Engineer: The binder covers a mostly helical surface of riboflavin kinase from Pyrobaculum calidifontis, along with nearby loop and strand residues.

The target is: MTELYCERKTLADLIAFASVEGLPVGEAAKRLCMSRQGAYKAVKALREAGYLSEGPVIKLTQKGRDALSIVLRNLLRYFDIASIKLVGRVVTGLGEGAFYMSLEGYRRAIERELGFTPYPGTLNIKLEPQSLAHRRYLDGLPGIHIPGFTNGMRTYGAVKAFRARLADVEGAVVMPERTHHPVDVIEFIAPVRVRDVLGLKDGDRVELEVYL

The starting minibinder is: GSPQEQLAEIKEFMEDLEGELKELKKRIPPDDDNEQELAGRIESIIVNTISEAAKGDEDKLESLKEDANLIYLGYAILKASVER

Backbone model:
Amino acid sequence: MTELYCERKTLADLIAFASVEGLPVGEAAKRLCMSRQGAYKAVKALREAGYLSEGPVIKLTQKGRDALSIVLRNLLRYFDIASIKLVGRVVTGLGEGAFYMSLEGYRRAIERELGFTPYPGTLNIKLEPQSLAHRRYLDGLPGIHIPGFTNGMRTYGAVKAFRARLADVEGAVVMPERTHHPVDVIEFIAPVRVRDVLGLKDGDRVELEVYL
Amino acid sequence: GSPQEQLAEIKEFMEDLEGELKELKKRIPPDDDNEQELAGRIESIIVNTISEAAKGDEDKLESLKEDANLIYLGYAILKASVER
């Protein structure tokens, strides 16, 4: 069991700066409504604690990500937050969702872990800005583990999933288990083609309830 | 400080945080269900923690310190969300 001995201010700063990963410190300060001097001081402290790496942009170390994951998991449990709502618009993805959801390794694992056989495709949702903060909750949580597998010639990585509901369609949000930068497009899987069942087209606004 | 001084410090810290939360809540859109829910839960636990700290029970000091830290971190998450 790993114990984290951190001052509460340092962890609060880690939470804030995790939300602006990828930005230079000056831009992060603007986004966080901090003075420039305050932001540099906080970043220096986070780097000295080992939570942020050195470099031109805000970047969490693995130690920082692990600390954030533990804190977030504890906080959501402590506050009894069982689900979040993510709001966005339907978009056409890169086409890989159909490929991955057709692979027997993933289909069998999803059926075992989530209780349904997925339609071979994903509904891709580009999140509205206010949902990006809530999307980050999923980065810090373990979710339901969907193991990777080897298909003779190629190895496919593990996936984490969160049960989710879009209108009357039950399914799950899926993502790679390890990511250091959140994306603004999420992927929803279900046992049906969600577009057809719900009559959805690109640009349609949807609300997704994600169970934590 | 003494255990009683630490309990008083916890109470004062939570009272200050309650005030900050009330101001932050004014900036949460009424239809933002996620942030409204989190804010409500943080506020409820702050009120309880103030009441428990005021009782002066030194046996509760360590648990109240943990409560204060978790509440503060929950506030930090909410603030980061709202100020984006």

How should I read the outcomes?

Analyst: Every structure and every effect on binding is computed from a prediction model's view of the interface, with nothing measured.

Engineer: What does Glu35 to Met do, in the binder's second helix?

Analyst: By the model, it makes binding far less likely. Glu35 rests against target His134, but the variant has no reliable predicted placement, so contacts cannot explain the drop. The start remains the running best.

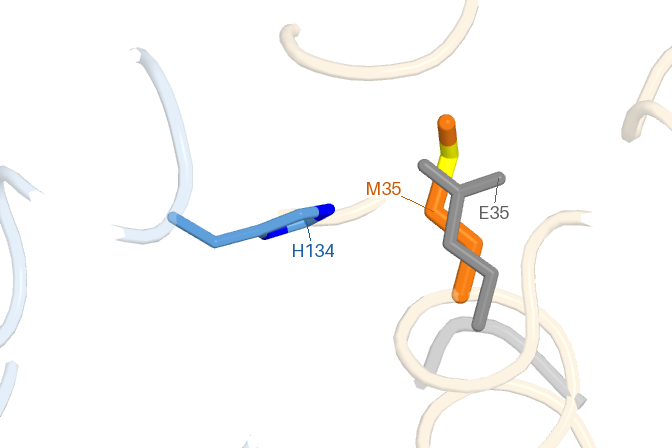
Glu35 to Met beside target His134, with the old side chain gray, the new one orange and the target blue. Here and below, any dashes link polar atoms that lie close in one sampled model; the discussion ignores those that don't recur across predictions.

Engineer: And Ile45 to Lys in the second helix, with Glu83 to Asn in the third?

Analyst: That variant is predicted to be far more likely to bind and becomes the running best. Like isoleucine, Lys45 lies against target Tyr78 and Phe79, plausibly using its carbon stem while its charge stays exposed. Position 83 loses its faint contact with target Arg31 and Leu32, and binder Arg84 gains a hydrogen bond to the backbone of target Ser19. Either edit could be responsible.

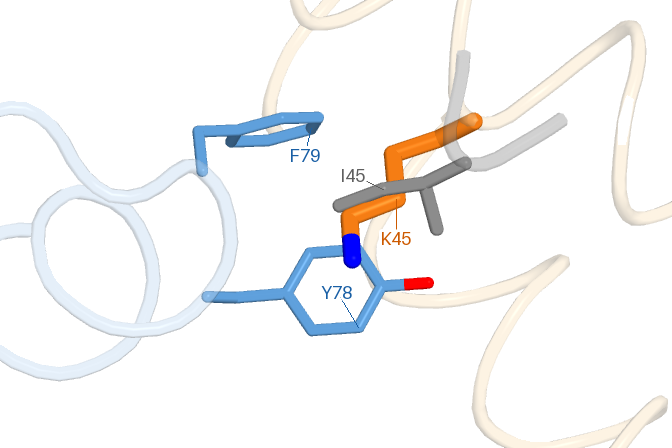
Ile45 to Lys beside target Tyr78 and Phe79.

Engineer: What about Asp67 to Ile and Leu70 to Met, in the third helix?

Analyst: The model finds binding far less likely, so neither is kept. Met70 keeps leucine's contacts with target Leu75 and Tyr78 and adds Asn74. Ile67 only grazes target Tyr78, to which aspartate makes a hydrogen bond. Losing that polar pairing may be the cost.

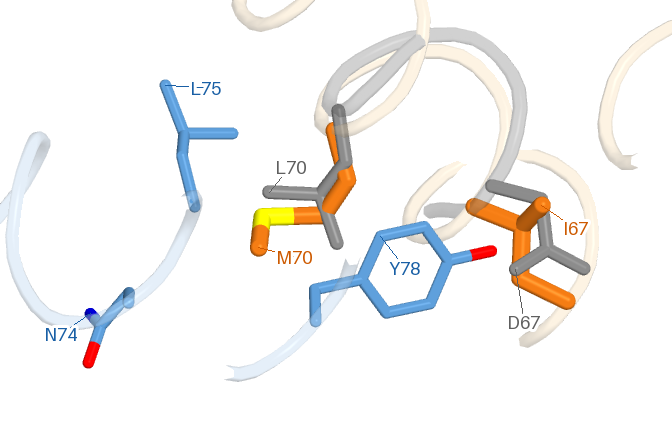
Leu70 to Met and Asp67 to Ile near target Asn74, Leu75 and Tyr78.

Engineer: Take Leu38 to Ile and Ile42 to Val in the second helix, plus Glu62 to Val in the third.

Analyst: This variant is less likely to bind, by the model, and is set aside. Position 38 leaves target Phe79 and merely brushes Ile81 and Tyr137. The smaller Val42 still meets that phenylalanine, while position 62 has no stable contact either way. Poorer coverage of the ring may outweigh hydrogen bonds gained elsewhere.

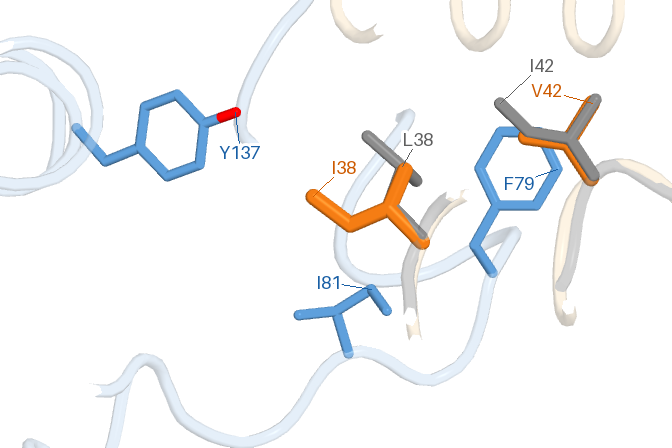
Leu38 to Ile and Ile42 to Val near target Phe79, Ile81 and Tyr137.

Engineer: How about Lys45 to Met, with Arg84 to Glu at the binder's tail?

Analyst: Binding becomes far less likely in the prediction, and the running best stands. Met45 still touches target Tyr78 and Phe79. Glu84 replaces repulsion from target Arg136 with a salt bridge but loses the backbone bond to Ser19. Binder Asn69 also loses its hydrogen bond to target Arg8. A new salt bridge is not enough here.

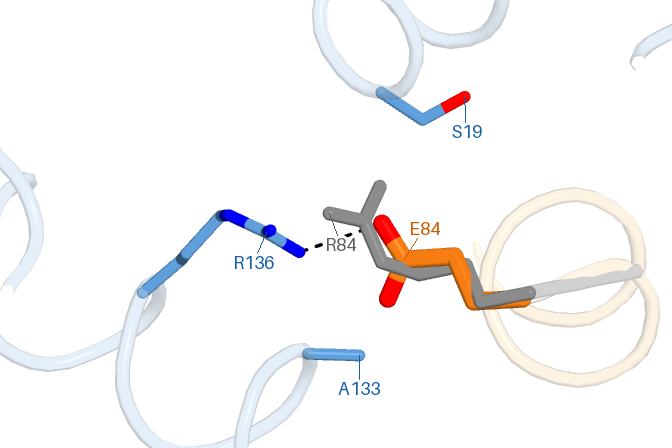
Arg84 to Glu near target Ser19, Ala133 and Arg136.

Engineer: What if Glu35 to Met comes with Arg41 to Lys, also in the second helix, and Arg84 to Gln?

Analyst: The model makes this slightly more likely to bind, and all three edits carry forward. Position 35 shifts from target His134 to Gln130. Lys41 hydrogen-bonds to the backbone of target Phe79 and Asp80, where arginine in the previous running best only makes contact. Gln84 trades target Ser19 for Arg31 and removes the repulsion from Arg136. Met35 is tolerated in this setting, so its effect seems to depend on the surrounding sequence.

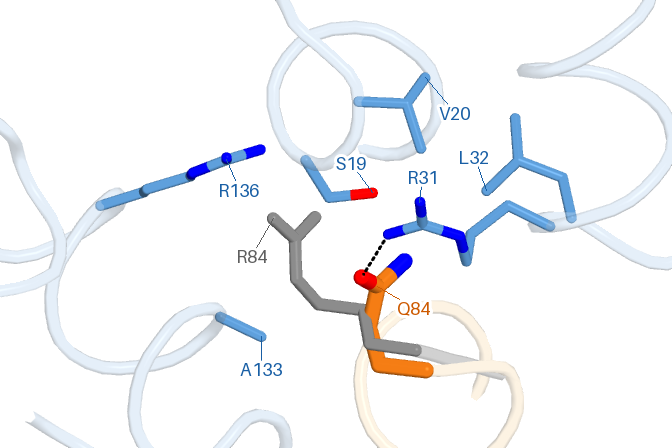
Arg84 to Gln near target Ser19, Arg31 and Arg136.

Engineer: And Leu70 to Trp with Ala80 to Gln, both in the third helix?

Analyst: They leave the design less likely to bind, by the model, and are dropped. Trp70 adds target Asn74 to Leu75 and Tyr78, and Gln80 meets target Ala16 more fully. However, binder Asp67, Asn69 and Tyr72 lose interactions with target Tyr78, Arg8 and Ala12, respectively. The added bulk may unseat the helix.

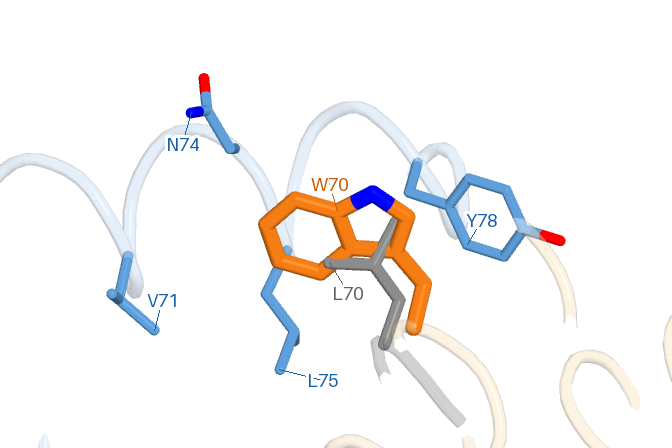
Leu70 to Trp near target Val71, Asn74, Leu75 and Tyr78.

Engineer: What of Phe13 to Asp in the first helix, Asp33 to Tyr in the second, and Gln84 to Tyr?

Analyst: Predicted binding is about as likely as before, so the running best stays. Asp13 turns a contact with target Arg8 into a salt bridge, while Tyr33 gives up one with target Lys85 but touches it and Glu207. Tyr84 adds target Leu132 and Ala133 and a hydrogen bond to Arg136. Gains and losses may cancel.

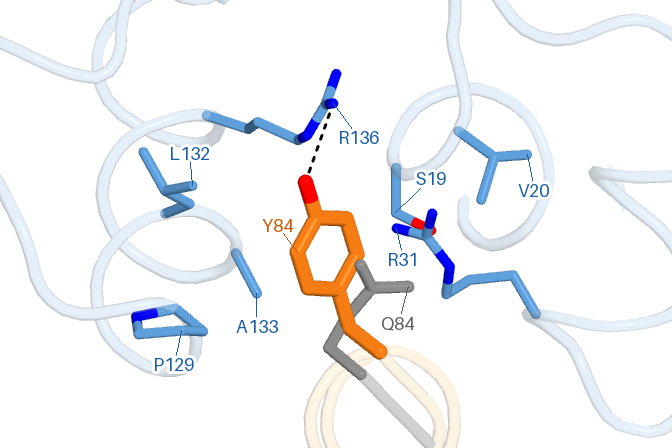
Gln84 to Tyr near target Arg31, Leu132, Ala133 and Arg136.

Engineer: Consider Lys45 to Arg, with Asn69 to Phe and Tyr72 to Gln in the third helix.

Analyst: The model rates that variant less likely to bind, and it is not kept. Arg45 retains target Tyr78 and Phe79 and bonds to the tyrosine's backbone. Phe69 reaches target Leu11 but cannot make asparagine's hydrogen bond to Arg8. Gln72 loses target Ala12, and binder Ala76 loses target Ile15, suggesting a looser fit along the third helix.

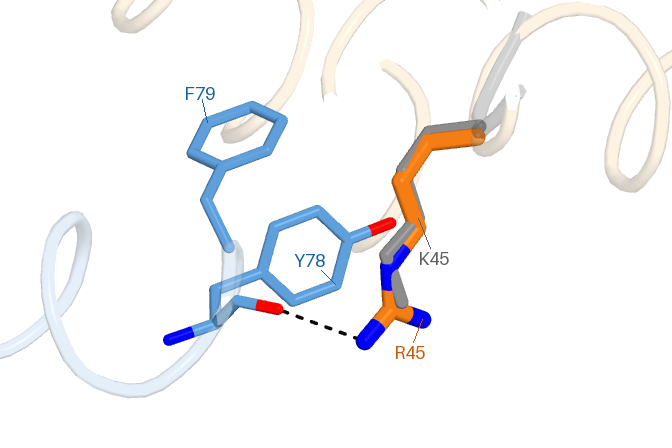
Lys45 to Arg beside target Tyr78 and Phe79.

Engineer: What happens with Glu5 to Asp, Phe13 to Met and Glu18 to Gln, all in the first helix?

Analyst: The computed likelihood of binding hardly moves, and the running best is unchanged. Positions 5 and 18 have no lasting target contact before or after, and Met13 leans on target Arg8 as phenylalanine does.

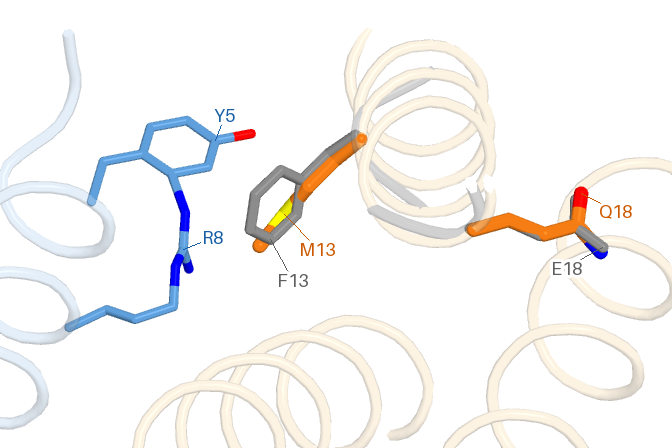
Phe13 to Met and Glu18 to Gln, shown with target Tyr5 and Arg8.

Engineer: And Ser81 to Leu, late in the third helix?

Analyst: It is slightly more likely to bind, by the model, and joins the running best. Serine only skims target His134, whereas leucine nestles against Ala133, His134 and Tyr137. This lone edit earns the credit, probably because a larger nonpolar side chain fills the space beside those rings.

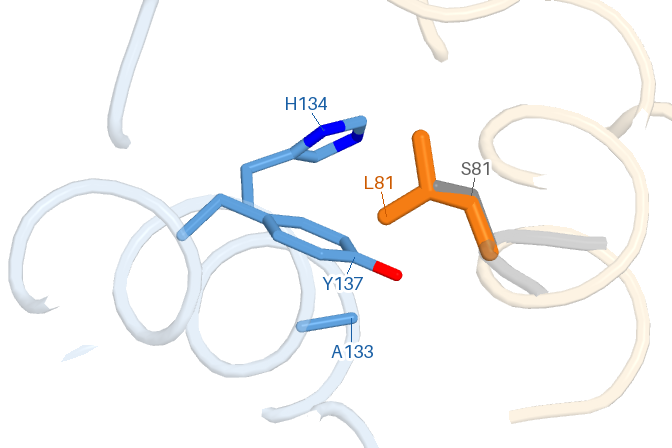
Ser81 to Leu beside target Ala133, His134 and Tyr137.

Engineer: How do Pro29 to His, in a loop, and Leu73 to Val, in the third helix, fare?

Analyst: Together they make binding less likely in the model, so both are discarded. His29 touches target Gln130 more fully. Val73 keeps target Leu11 and Leu75 but loses Ala12 and Ile15, perhaps being too short to span that hydrophobic patch. Binder Leu38 also loses target Phe79 and Ile81.

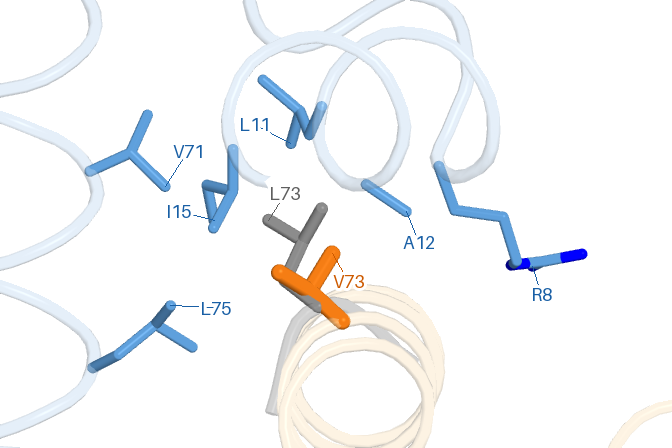
Leu73 to Val near target Leu11, Ala12, Ile15 and Leu75.

Engineer: What about Gly1 to Ser at the binder's tip, Asn69 to Met and Leu81 to Met?

Analyst: The model sees binding as about equally likely, and none is retained. Position 1 still has no settled contact. Met69 loses the hydrogen bond to target Arg8 but touches Leu4, Glu7 and Arg8, which may compensate. Met81 keeps target His134 and Tyr137 while losing Ala133.

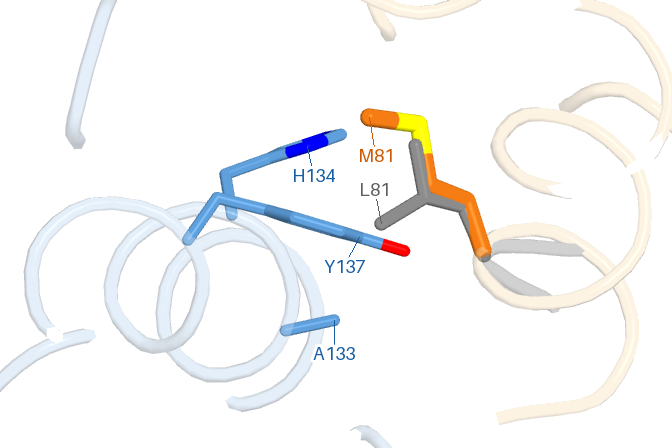
Leu81 to Met beside target Ala133, His134 and Tyr137.

Engineer: And Asn34 to Asp in the second helix, with Asn69 to Asp and Ile77 to Leu in the third?

Analyst: By the model, this is about as likely to bind as the running best, which stays. Asp34 keeps the backbone hydrogen bond to target Lys85 but loses His134. Asp69 now holds target Arg8 through a salt bridge. Leu77 covers target Ile15, Leu72, Leu75 and Tyr137 just as isoleucine does, so much of the chemistry is preserved.

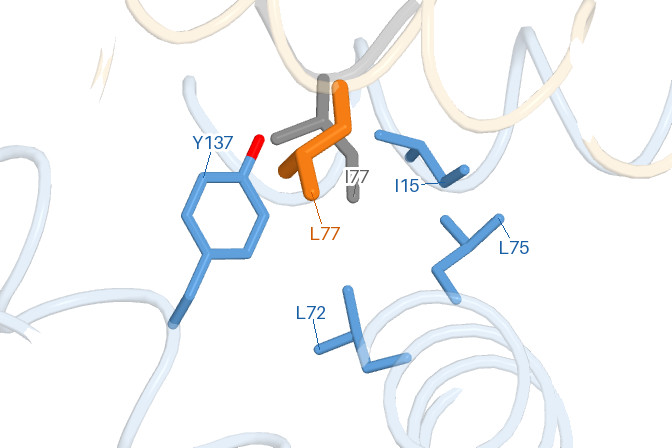
Ile77 to Leu near target Ile15, Leu72, Leu75 and Tyr137.

Engineer: Which design is best overall?

Analyst: The one carrying Glu35 to Met, Arg41 to Lys, Ile45 to Lys, Ser81 to Leu, Glu83 to Asn and Arg84 to Gln. The model finds it far more likely to bind than the start and is confident of its interface.

Its sequence is: GSPQEQLAEIKEFMEDLEGELKELKKRIPPDDDNMQELAGKIESKIVNTISEAAKGDEDKLESLKEDANLIYLGYAILKALVNQ

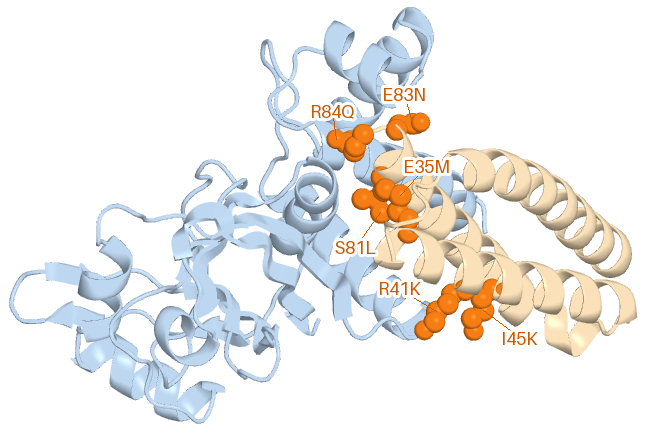
The whole final complex, with the target pale blue, the binder pale orange and side chains that differ from the start as orange spheres.

Engineer: So what does this target want from a binder?

Analyst: The predictions favor a nonpolar core with polar anchors around it, though most edits come in groups, so individual preferences are inferred. Binder Leu38 and Ile42 cover target Phe79. Binder Leu70, Tyr72, Leu73 and Ile77 cover the surface around target Ala12, Ile15 and Leu75. Position 81 suits leucine, or perhaps methionine, against target His134 and Tyr137.

Around that core, they favor binder Lys41 and Lys45 bonding to the target backbone from Tyr78 to Asp80, Asp67 bonding to target Tyr78, and Asn or Asp at 34 for the backbone of target Lys85. Neutral polar residues suit binder positions 83 and 84, while 13 and 69 accept several ways of meeting target Arg8. The predictions argue against variants that trim or rebranch the core at 38, 42 and 73, add bulk at 70 and 80, replace the ring at 72, make 67 nonpolar, or pair Met45 with Glu84.